# Reshaping a nanobody against a DUF4253 domain-containing protein

A methionine, flanked by others along a helix, sits at the heart of the site this nanobody faces on a bacterial DUF4253 domain-containing protein. The structures and binding effects described here all come from computation, and none is a laboratory measurement.

Target sequence: MINLEVIKHYQTNGINCDVTTKDVINKLQDWDRRFGVTISDVEHDQVTVYFQTLPDNLQELAIEIYDFCPDVIDQGYGCMDDMLSMMSESSQEINEEIRALLEGVDMDNPDFGLQILANVLKIEQKVSLWWD

Starting nanobody, numbered sequentially along the chain: QVQLVESGGGLVQAGGSLRLSCAASGSNSSYSIMGWYRQAPGKQRELVAAIFRGGFTIYADSVKGRFTLSRDNAKNTVYLQMNSLKPEDTAVYYCNVRKEDQYWGQGTQVTVSS

Here is the predicted structure of the unmutated complex.
Amino acid sequence: MINLEVIKHYQTNGINCDVTTKDVINKLQDWDRRFGVTISDVEHDQVTVYFQTLPDNLQELAIEIYDFCPDVIDQGYGCMDDMLSMMSESSQEINEEIRALLEGVDMDNPDFGLQILANVLKIEQKVSLWWD
Amino acid sequence: QVQLVESGGGLVQAGGSLRLSCAASGSNSSYSIMGWYRQAPGKQRELVAAIFRGGFTIYADSVKGRFTLSRDNAKNTVYLQMNSLKPEDTAVYYCNVRKEDQYWGQGTQVTVSS
């Protein structure tokens, strides 16, 4: 059973995105039942979630995460094209960590951010959630 | 109108540390990506490090393990902690922030002496 006292202490929420502290608690309890989770880096508008197990269909989990916390894509992995452009402008090579995140990703697909998130889940088994 | 205020540069001995900061002011308080580029004399500008709003960071290979980028979203400020500085880190360091458009700071000089 996950201990969410730290979420209650910080009143962690994304109220500007209509996500209440209760919504956060309910989602984390649901993920704990389904996958086994632990959390870290908890603040008023932020939490990092670690998954003990992952589903076979990581794309579906990525979409679920996006629906709950749009900023993971809209202000996060959906901006990876800008990051790659920054590196190209500086004549910097893509390093091994970035190559792993881009495995099988079609950067011309408008949903590339979700594809990257699926890879992050596979590689790191975690996601940092934040609401602006 | 976005204005970036950079600070923390200067002269330091090799092996030393500096902490750069860049505070963004203006009409937009929410940037997807904040980071630092640098440019040494006679060289092209290169990306040093960039951080997404959620904390995901990218570092140039030449600084990985020595530099740490962080951001304070409430202050719209990005920090670059530079440890174990080397003479080849000598450059003008430029703050860069992005959302739909990108904005650049005026640059701050970092000089690492032998």
């Amino acid at each position: 059973m996950i201990n969410l006292e730290v979420i209650k202490h910080y009143q962690t929420n994304g109220i500007n995105c209509d996500v209440t502290t209760k919504d956060v608690i309910n989602k984390l309890q649901d993920w704990d039942r389904r996958f086994g989770v632990t959390i870290s880096d908890v603040e008023h508008d932020q939490v990092t979630v670690y998954f003990q197990t992952l589903p076979d269909n990581l794309q579906e989990l990525a979409i679920e995460i996006y629906d709950f916390c749009p900023d993971v894509i809209d202000q996060g992995y959906g901006c990876m094209d800008d990051m790659l452009s920054m590196m190209s402008e500086s004549s910097q090579e893509i390093n091994e960590e970035i190559r792993a995140l881009l495995e099988g990703v079609d950067m011309d697909n408008p949903d590339f951010g979700l594809q990257i998130l699926a890879n992050v889940l596979k590689i790191e088994q975690k996601v940092s959630l934040w609401w602006d | 109108q976005v204005q970036l205020v950079e600070s923390g540069g200067g002269l330091v001995q090799a092996g030393g540390s500096l902490r750069l900061s860049c505070a963004a002011s203006g009409s937009n308080s929410s940037y997807s990506i904040m980071g630092w580029y640098r440019q040494a004399p006679g060289k092209q500008r290169e990306l040093v490090a960039a951080i997404f709003r959620g904390g995901f960071t990218i570092y140039a290979d030449s600084v990985k393990g020595r530099f740490t980028l962080s951001r304070d979203n409430a202050k719209n400020t990005v920090y670059l902690q530079m440890n174990s500085l080397k003479p080849e880190d000598t450059a003008v360091y430029y703050c860069n922030v992005r959302k739909e458009d990108q904005y650049w700071g005026q640059g701050t000089q970092v000089t690492v002496s032998s």

That methionine is the target's M83, which meets I33, A50, F52 and I58 from the binder's CDR1 and CDR2 loops. Nearby, the binder's framework residues Y37 and L47 cover target M86 and M87. Each step makes substitutions in the running best, initially this starting design.

## Step 1: Y31N/A50S/G54K

Binder Y31 has no steady partner, A50 rests on target M83, and G54 grazes target S128 and W130. Predicted affinity is lower, so the starting design stays. The variant cannot be placed reliably, leaving its contacts unknown, though lysine may be too bulky beside the target's strand.

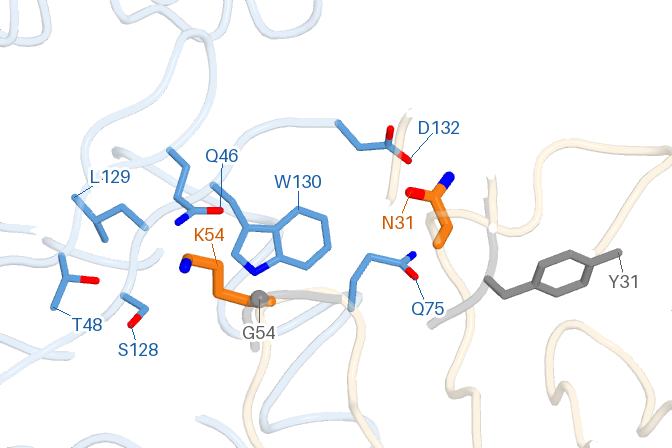
G54K and Y31N, laid onto the earlier design's pose near target Q75, S128 and W130, with old side chains gray, new ones orange and target residues blue. The close-ups each come from a single predicted structure, whose polar contacts are dashed; a bond that most other predictions lack is treated as absent in the text.

## Step 2: A50V/R53K/F56I

All three positions lie in CDR2, where A50 meets target M83, R53 lies against target W130, and F56 covers target Y77 and L101. The combination lowers predicted affinity and is dropped. Its modelled pose is too uncertain for contacts to explain the loss.

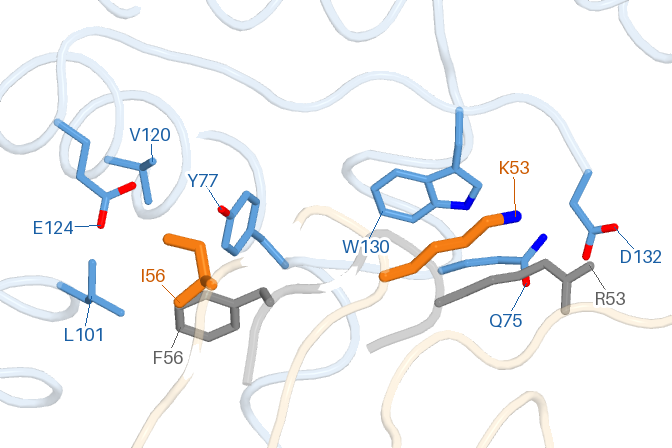
F56I and R53K with target Y77, L101 and W130.

## Step 3: A50W/R53Q/N96W

Binder A50 and R53, facing target M83 and W130, change along with N96, a CDR3 residue that brushes target M86. Predicted affinity is about the same, and the starting design remains the running best.

W50 still meets target M83, Q53 keeps target W130 and adds a hydrogen bond to it, and W96 finds no steady partner. Gains and losses elsewhere may cancel out.

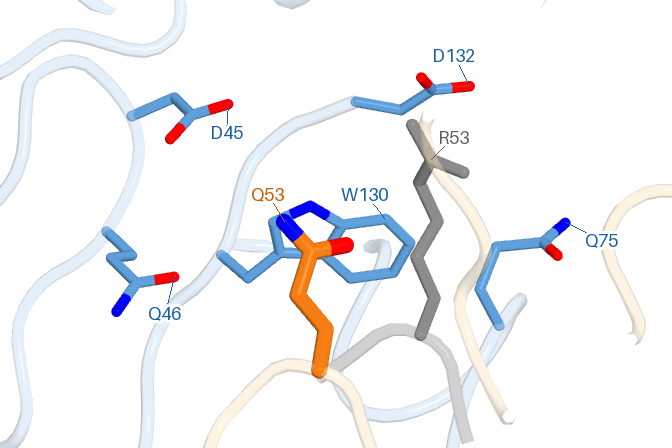
R53Q with target Q46, W130 and D132.

## Step 4: R53I/F56G

These substitutions replace the arginine against target W130 and the ring covering target Y77 and L101. With lower predicted affinity, the variant is set aside. No trustworthy pose emerges, but glycine has no side chain and plausibly leaves that hydrophobic patch bare.

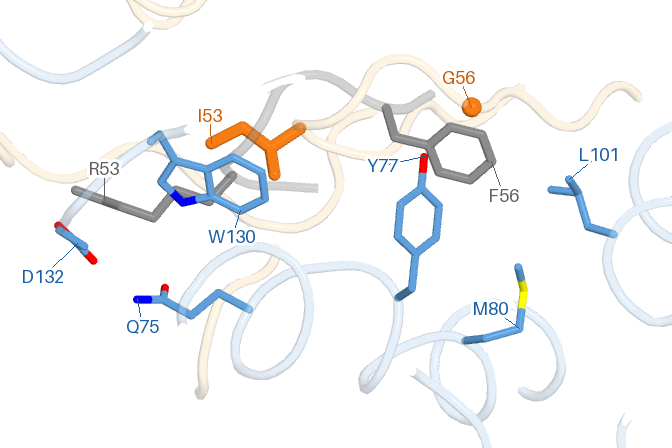
R53I and F56G with target Y77, L101 and W130.

## Step 5: N28S/R98I

In CDR1, N28 makes no steady contact, while R98 in CDR3 leans on target M86. Predicted affinity is much higher, and both substitutions enter the running best.

S28 is also unengaged, but the binder's I98 lies against target D82 as well as M86. Binder S32 gains a hydrogen bond to the backbone of target Q75 and contact with target C79. A compact side chain at 98 may let the loops settle against the helix, although its effect is not isolated.

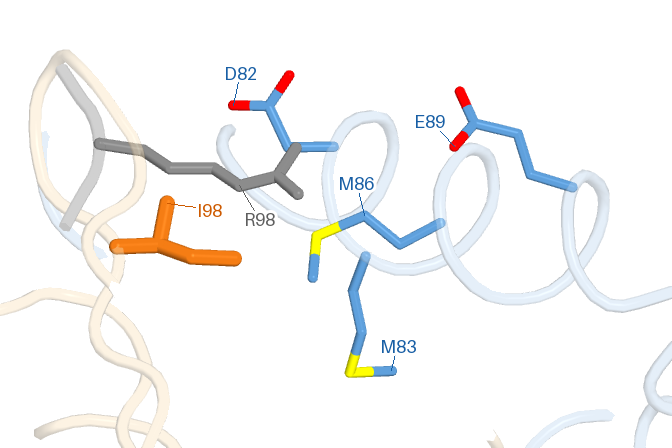
R98I with target D82, M83, M86 and E89.

## Step 6: F56L/T57I/Q102N

Binder F56 now sits against target L101, V120, I123 and E124. Its neighbor T57 skims target E97, and Q102 in CDR3 meets target M86. The trio gives higher predicted affinity and is carried forward.

L56 contacts target Y77 and L101, while I57 and N102 keep their predecessors' partners. Binder F52 takes over from I33 on target M83. Leucine may fit its patch better, but the credit belongs to the set.

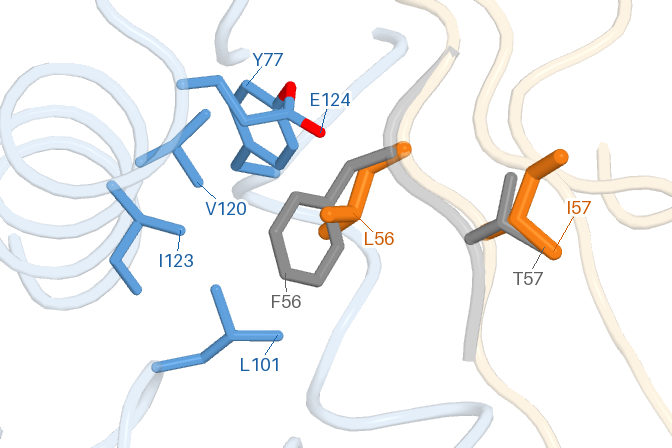
F56L and T57I with target Y77, L101, V120, I123 and E124.

## Step 7: S29A/S32Y

In CDR1, S29 just reaches target D132. S32 nestles against target Q75 and C79, hydrogen bonding to the Q75 backbone. Predicted affinity comes out much lower, and neither substitution is kept.

A29 loses its faint contact. Y32 retains both neighbors but not the hydrogen bond, probably because tyrosine holds its hydroxyl too far out.

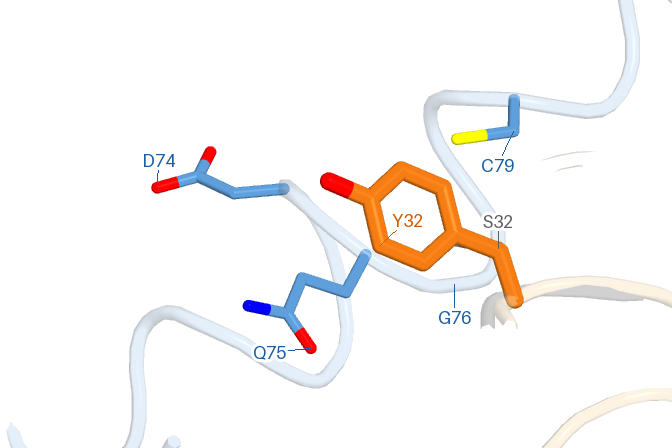
S32Y with target D74, Q75, G76 and C79.

## Step 8: A50V/G54L

By now binder A50 only brushes target M83, while the backbone of G54 hydrogen bonds to target S128. The pair is discarded, with much lower predicted affinity.

V50 remains marginal. L54 presses on target V72 and S128, but the backbone bond disappears, and binder L56 loses target Y77 and L101. A side chain at 54 may push CDR2 out of position, which would also fit G54K.

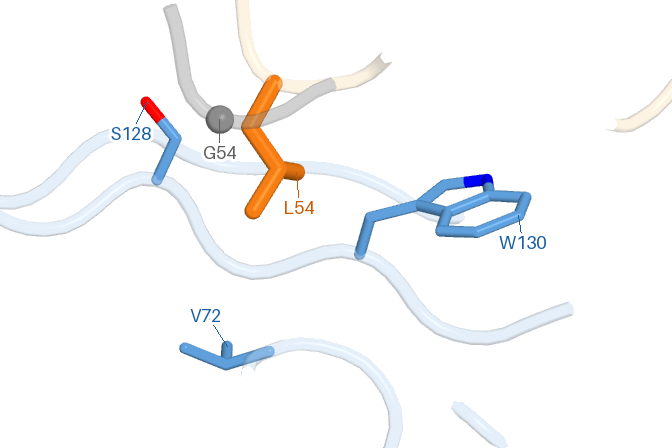
G54L with target V72, S128 and W130.

## Step 9: S29G/S30R/Y31F

These CDR1 residues make only glancing contacts: S29 with target D132, Y31 with target Q75, and S30 with both. Predicted affinity is lower, leaving the running best unchanged.

G29 and F31 have no steady partners. R30 approaches the target's acidic E43, D45 and D132 without forming a salt bridge. Such faint contacts do not explain the loss.

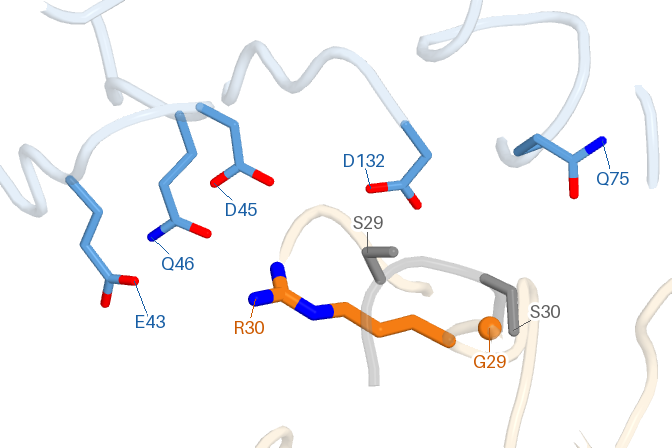
S30R and S29G with target E43, D45, Q46 and D132.

## Step 10: I98R/N102V

In the binder's CDR3, I98 lies against target D82 and M86, and N102 also meets M86. Replacing them makes predicted affinity much lower, so both stay.

R98 contacts target C79 and forms a salt bridge with target D82, yet neither new residue holds M86. Binder S32 also loses target C79. An exposed charge pair may be a poor trade for that packing. With step 5, this suggests a preference for isoleucine over arginine.

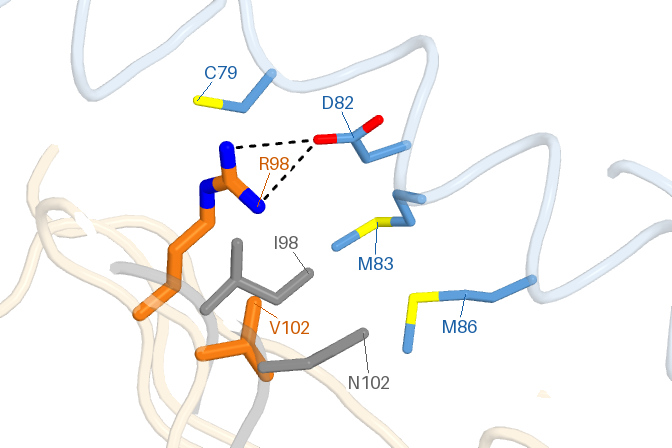
I98R and N102V with target C79, D82, M83 and M86.

## Step 11: S29N/S32N/I57N

Binder S29 and I57 lightly touch target D132 and E97, respectively, and S32 bonds to the backbone of target Q75. The variant has much lower predicted affinity and is left behind.

N29 has no steady contact, and N57 still skims target E97. N32 stays beside target Q75 and C79 without the hydrogen bond, suggesting that polarity alone cannot replace serine's geometry.

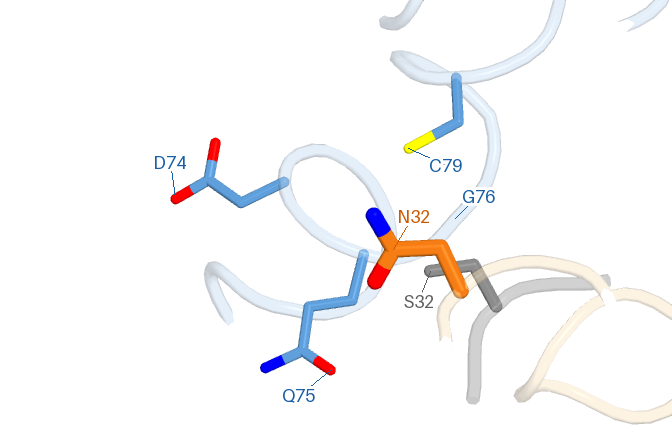
S32N with target D74, Q75, G76 and C79.

## Step 12: S29T/S32E

The binder serine near target D132 becomes threonine, and the one bonded to target Q75 becomes glutamate. Again predicted affinity is much lower, and the serines stay.

T29 makes no steady contact. E32 touches target Q75 and C79 but lacks the backbone bond, a likely cause shared with the tyrosine and asparagine variants. All three also change position 29, however, so its role remains open.

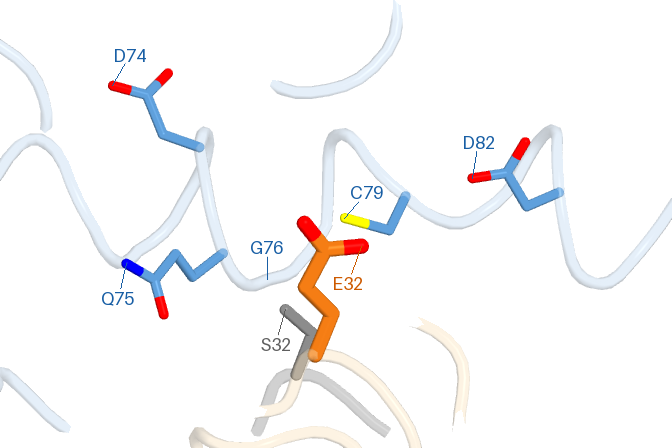
S32E with target D74, Q75, C79 and D82.

## Step 13: S30I/I33L

In CDR1, S30 grazes target Q75 and D132, and I33 now rests on target C79. Predicted affinity is higher, making this the running best.

I30 has no steady partner, while L33 reaches target M83. Binder F52 shifts from target M83 to C79, and binder I98 loses its packing against target M86. Leucine, which branches farther from the backbone, may share the helix better with F52, though S30I could also contribute.

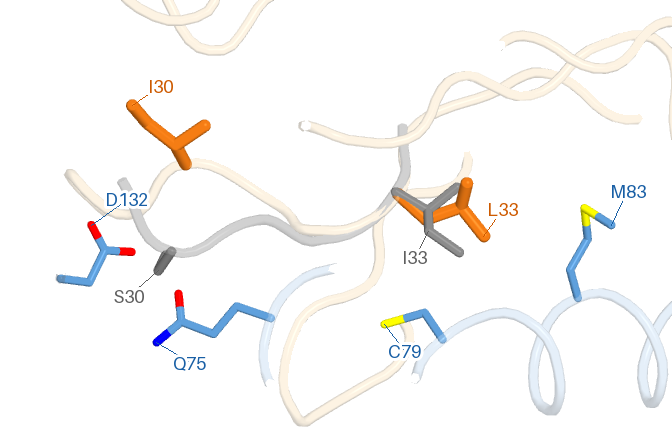
I33L and S30I with target Q75, C79, M83 and D132.

## Step 14: L56R/Y59F/N102F

Binder L56 covers target Y77 and L101, the backbone of Y59 bonds to target N95, and N102 now only skims target M86. Much lower predicted affinity rules this combination out.

F59 keeps the backbone bond, and F102 meets target D82 and M86. R56 retains target L101 but exchanges Y77 for a salt bridge to target E124. Elsewhere, binder S32 and F52 lose target C79, and R53 loses its salt bridge to target D132. These losses plausibly outweigh the additions.

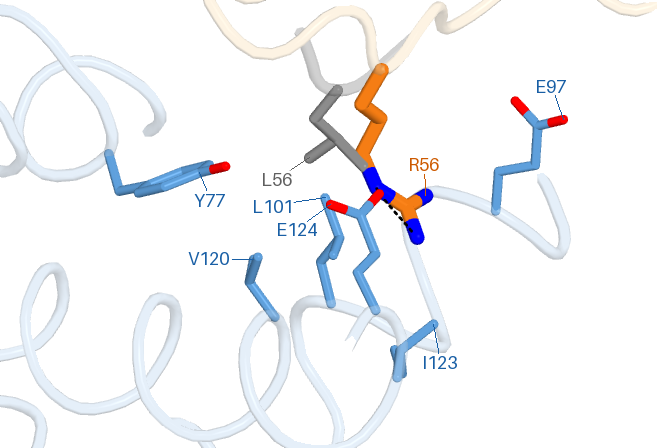
L56R with target Y77, L101 and E124.

## Step 15: S32P/K99I

Binder S32 holds its bond to the target's Q75 backbone, while K99 in CDR3 lies against Q75 and pairs with target D132. Predicted affinity is lower, and the running best stands.

P32 keeps target Q75 and C79 as neighbors but has no hydroxyl to bond with, and I99 makes no steady contact. Losing either polar link could account for the decline.

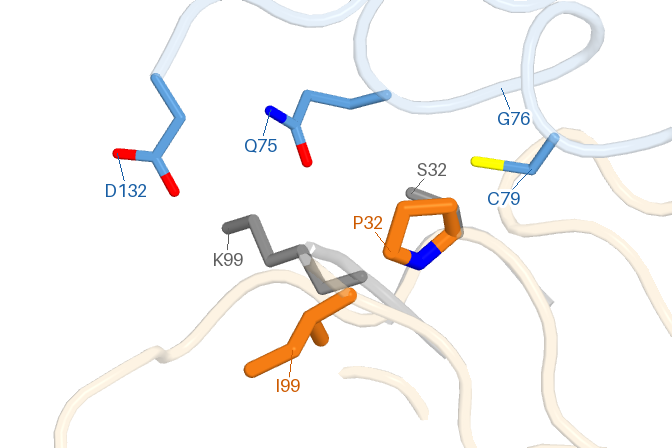
S32P and K99I with target Q75, C79 and D132.

## The design carrying N28S/S30I/I33L/F56L/T57I/R98I/Q102N

The overall best combines steps 5, 6 and 13. Its predicted affinity is much higher than the starting design's, and its interface is modelled with confidence.

Final sequence: QVQLVESGGGLVQAGGSLRLSCAASGSSSIYSLMGWYRQAPGKQRELVAAIFRGGLIIYADSVKGRFTLSRDNAKNTVYLQMNSLKPEDTAVYYCNVIKEDNYWGQGTQVTVSS

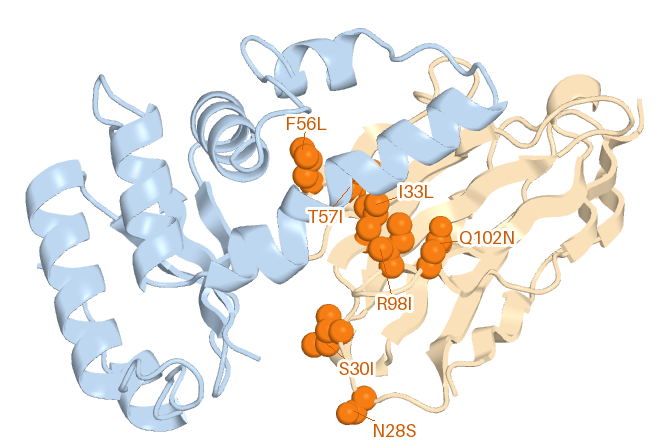
The whole final complex, with the target pale blue, the binder pale orange and side chains that differ from the start as orange spheres.

## What this target wants from a binder

The predictions favor hydrophobic cover for the target's helices. Binder L33, L47 and I58 surround target M83, binder Y37 and W104 meet target M86, and binder F52 and L56 share target Y77. Leucine at binder positions 33 and 56 and isoleucine at 98 belong to the favored combinations, although none is tested alone.

Around that core, the models favor precise polar links: a small serine at binder position 32 for the target's Q75 backbone, and glycine at 54 for a backbone bond to target S128. The binder's positive R53 and K99 pair with target D132, and its K64 with target E97.

The changes to avoid, on these predictions, are replacing binder S32, adding bulk at 54, and putting arginine at 56 or 98, where new salt bridges come with lost packing.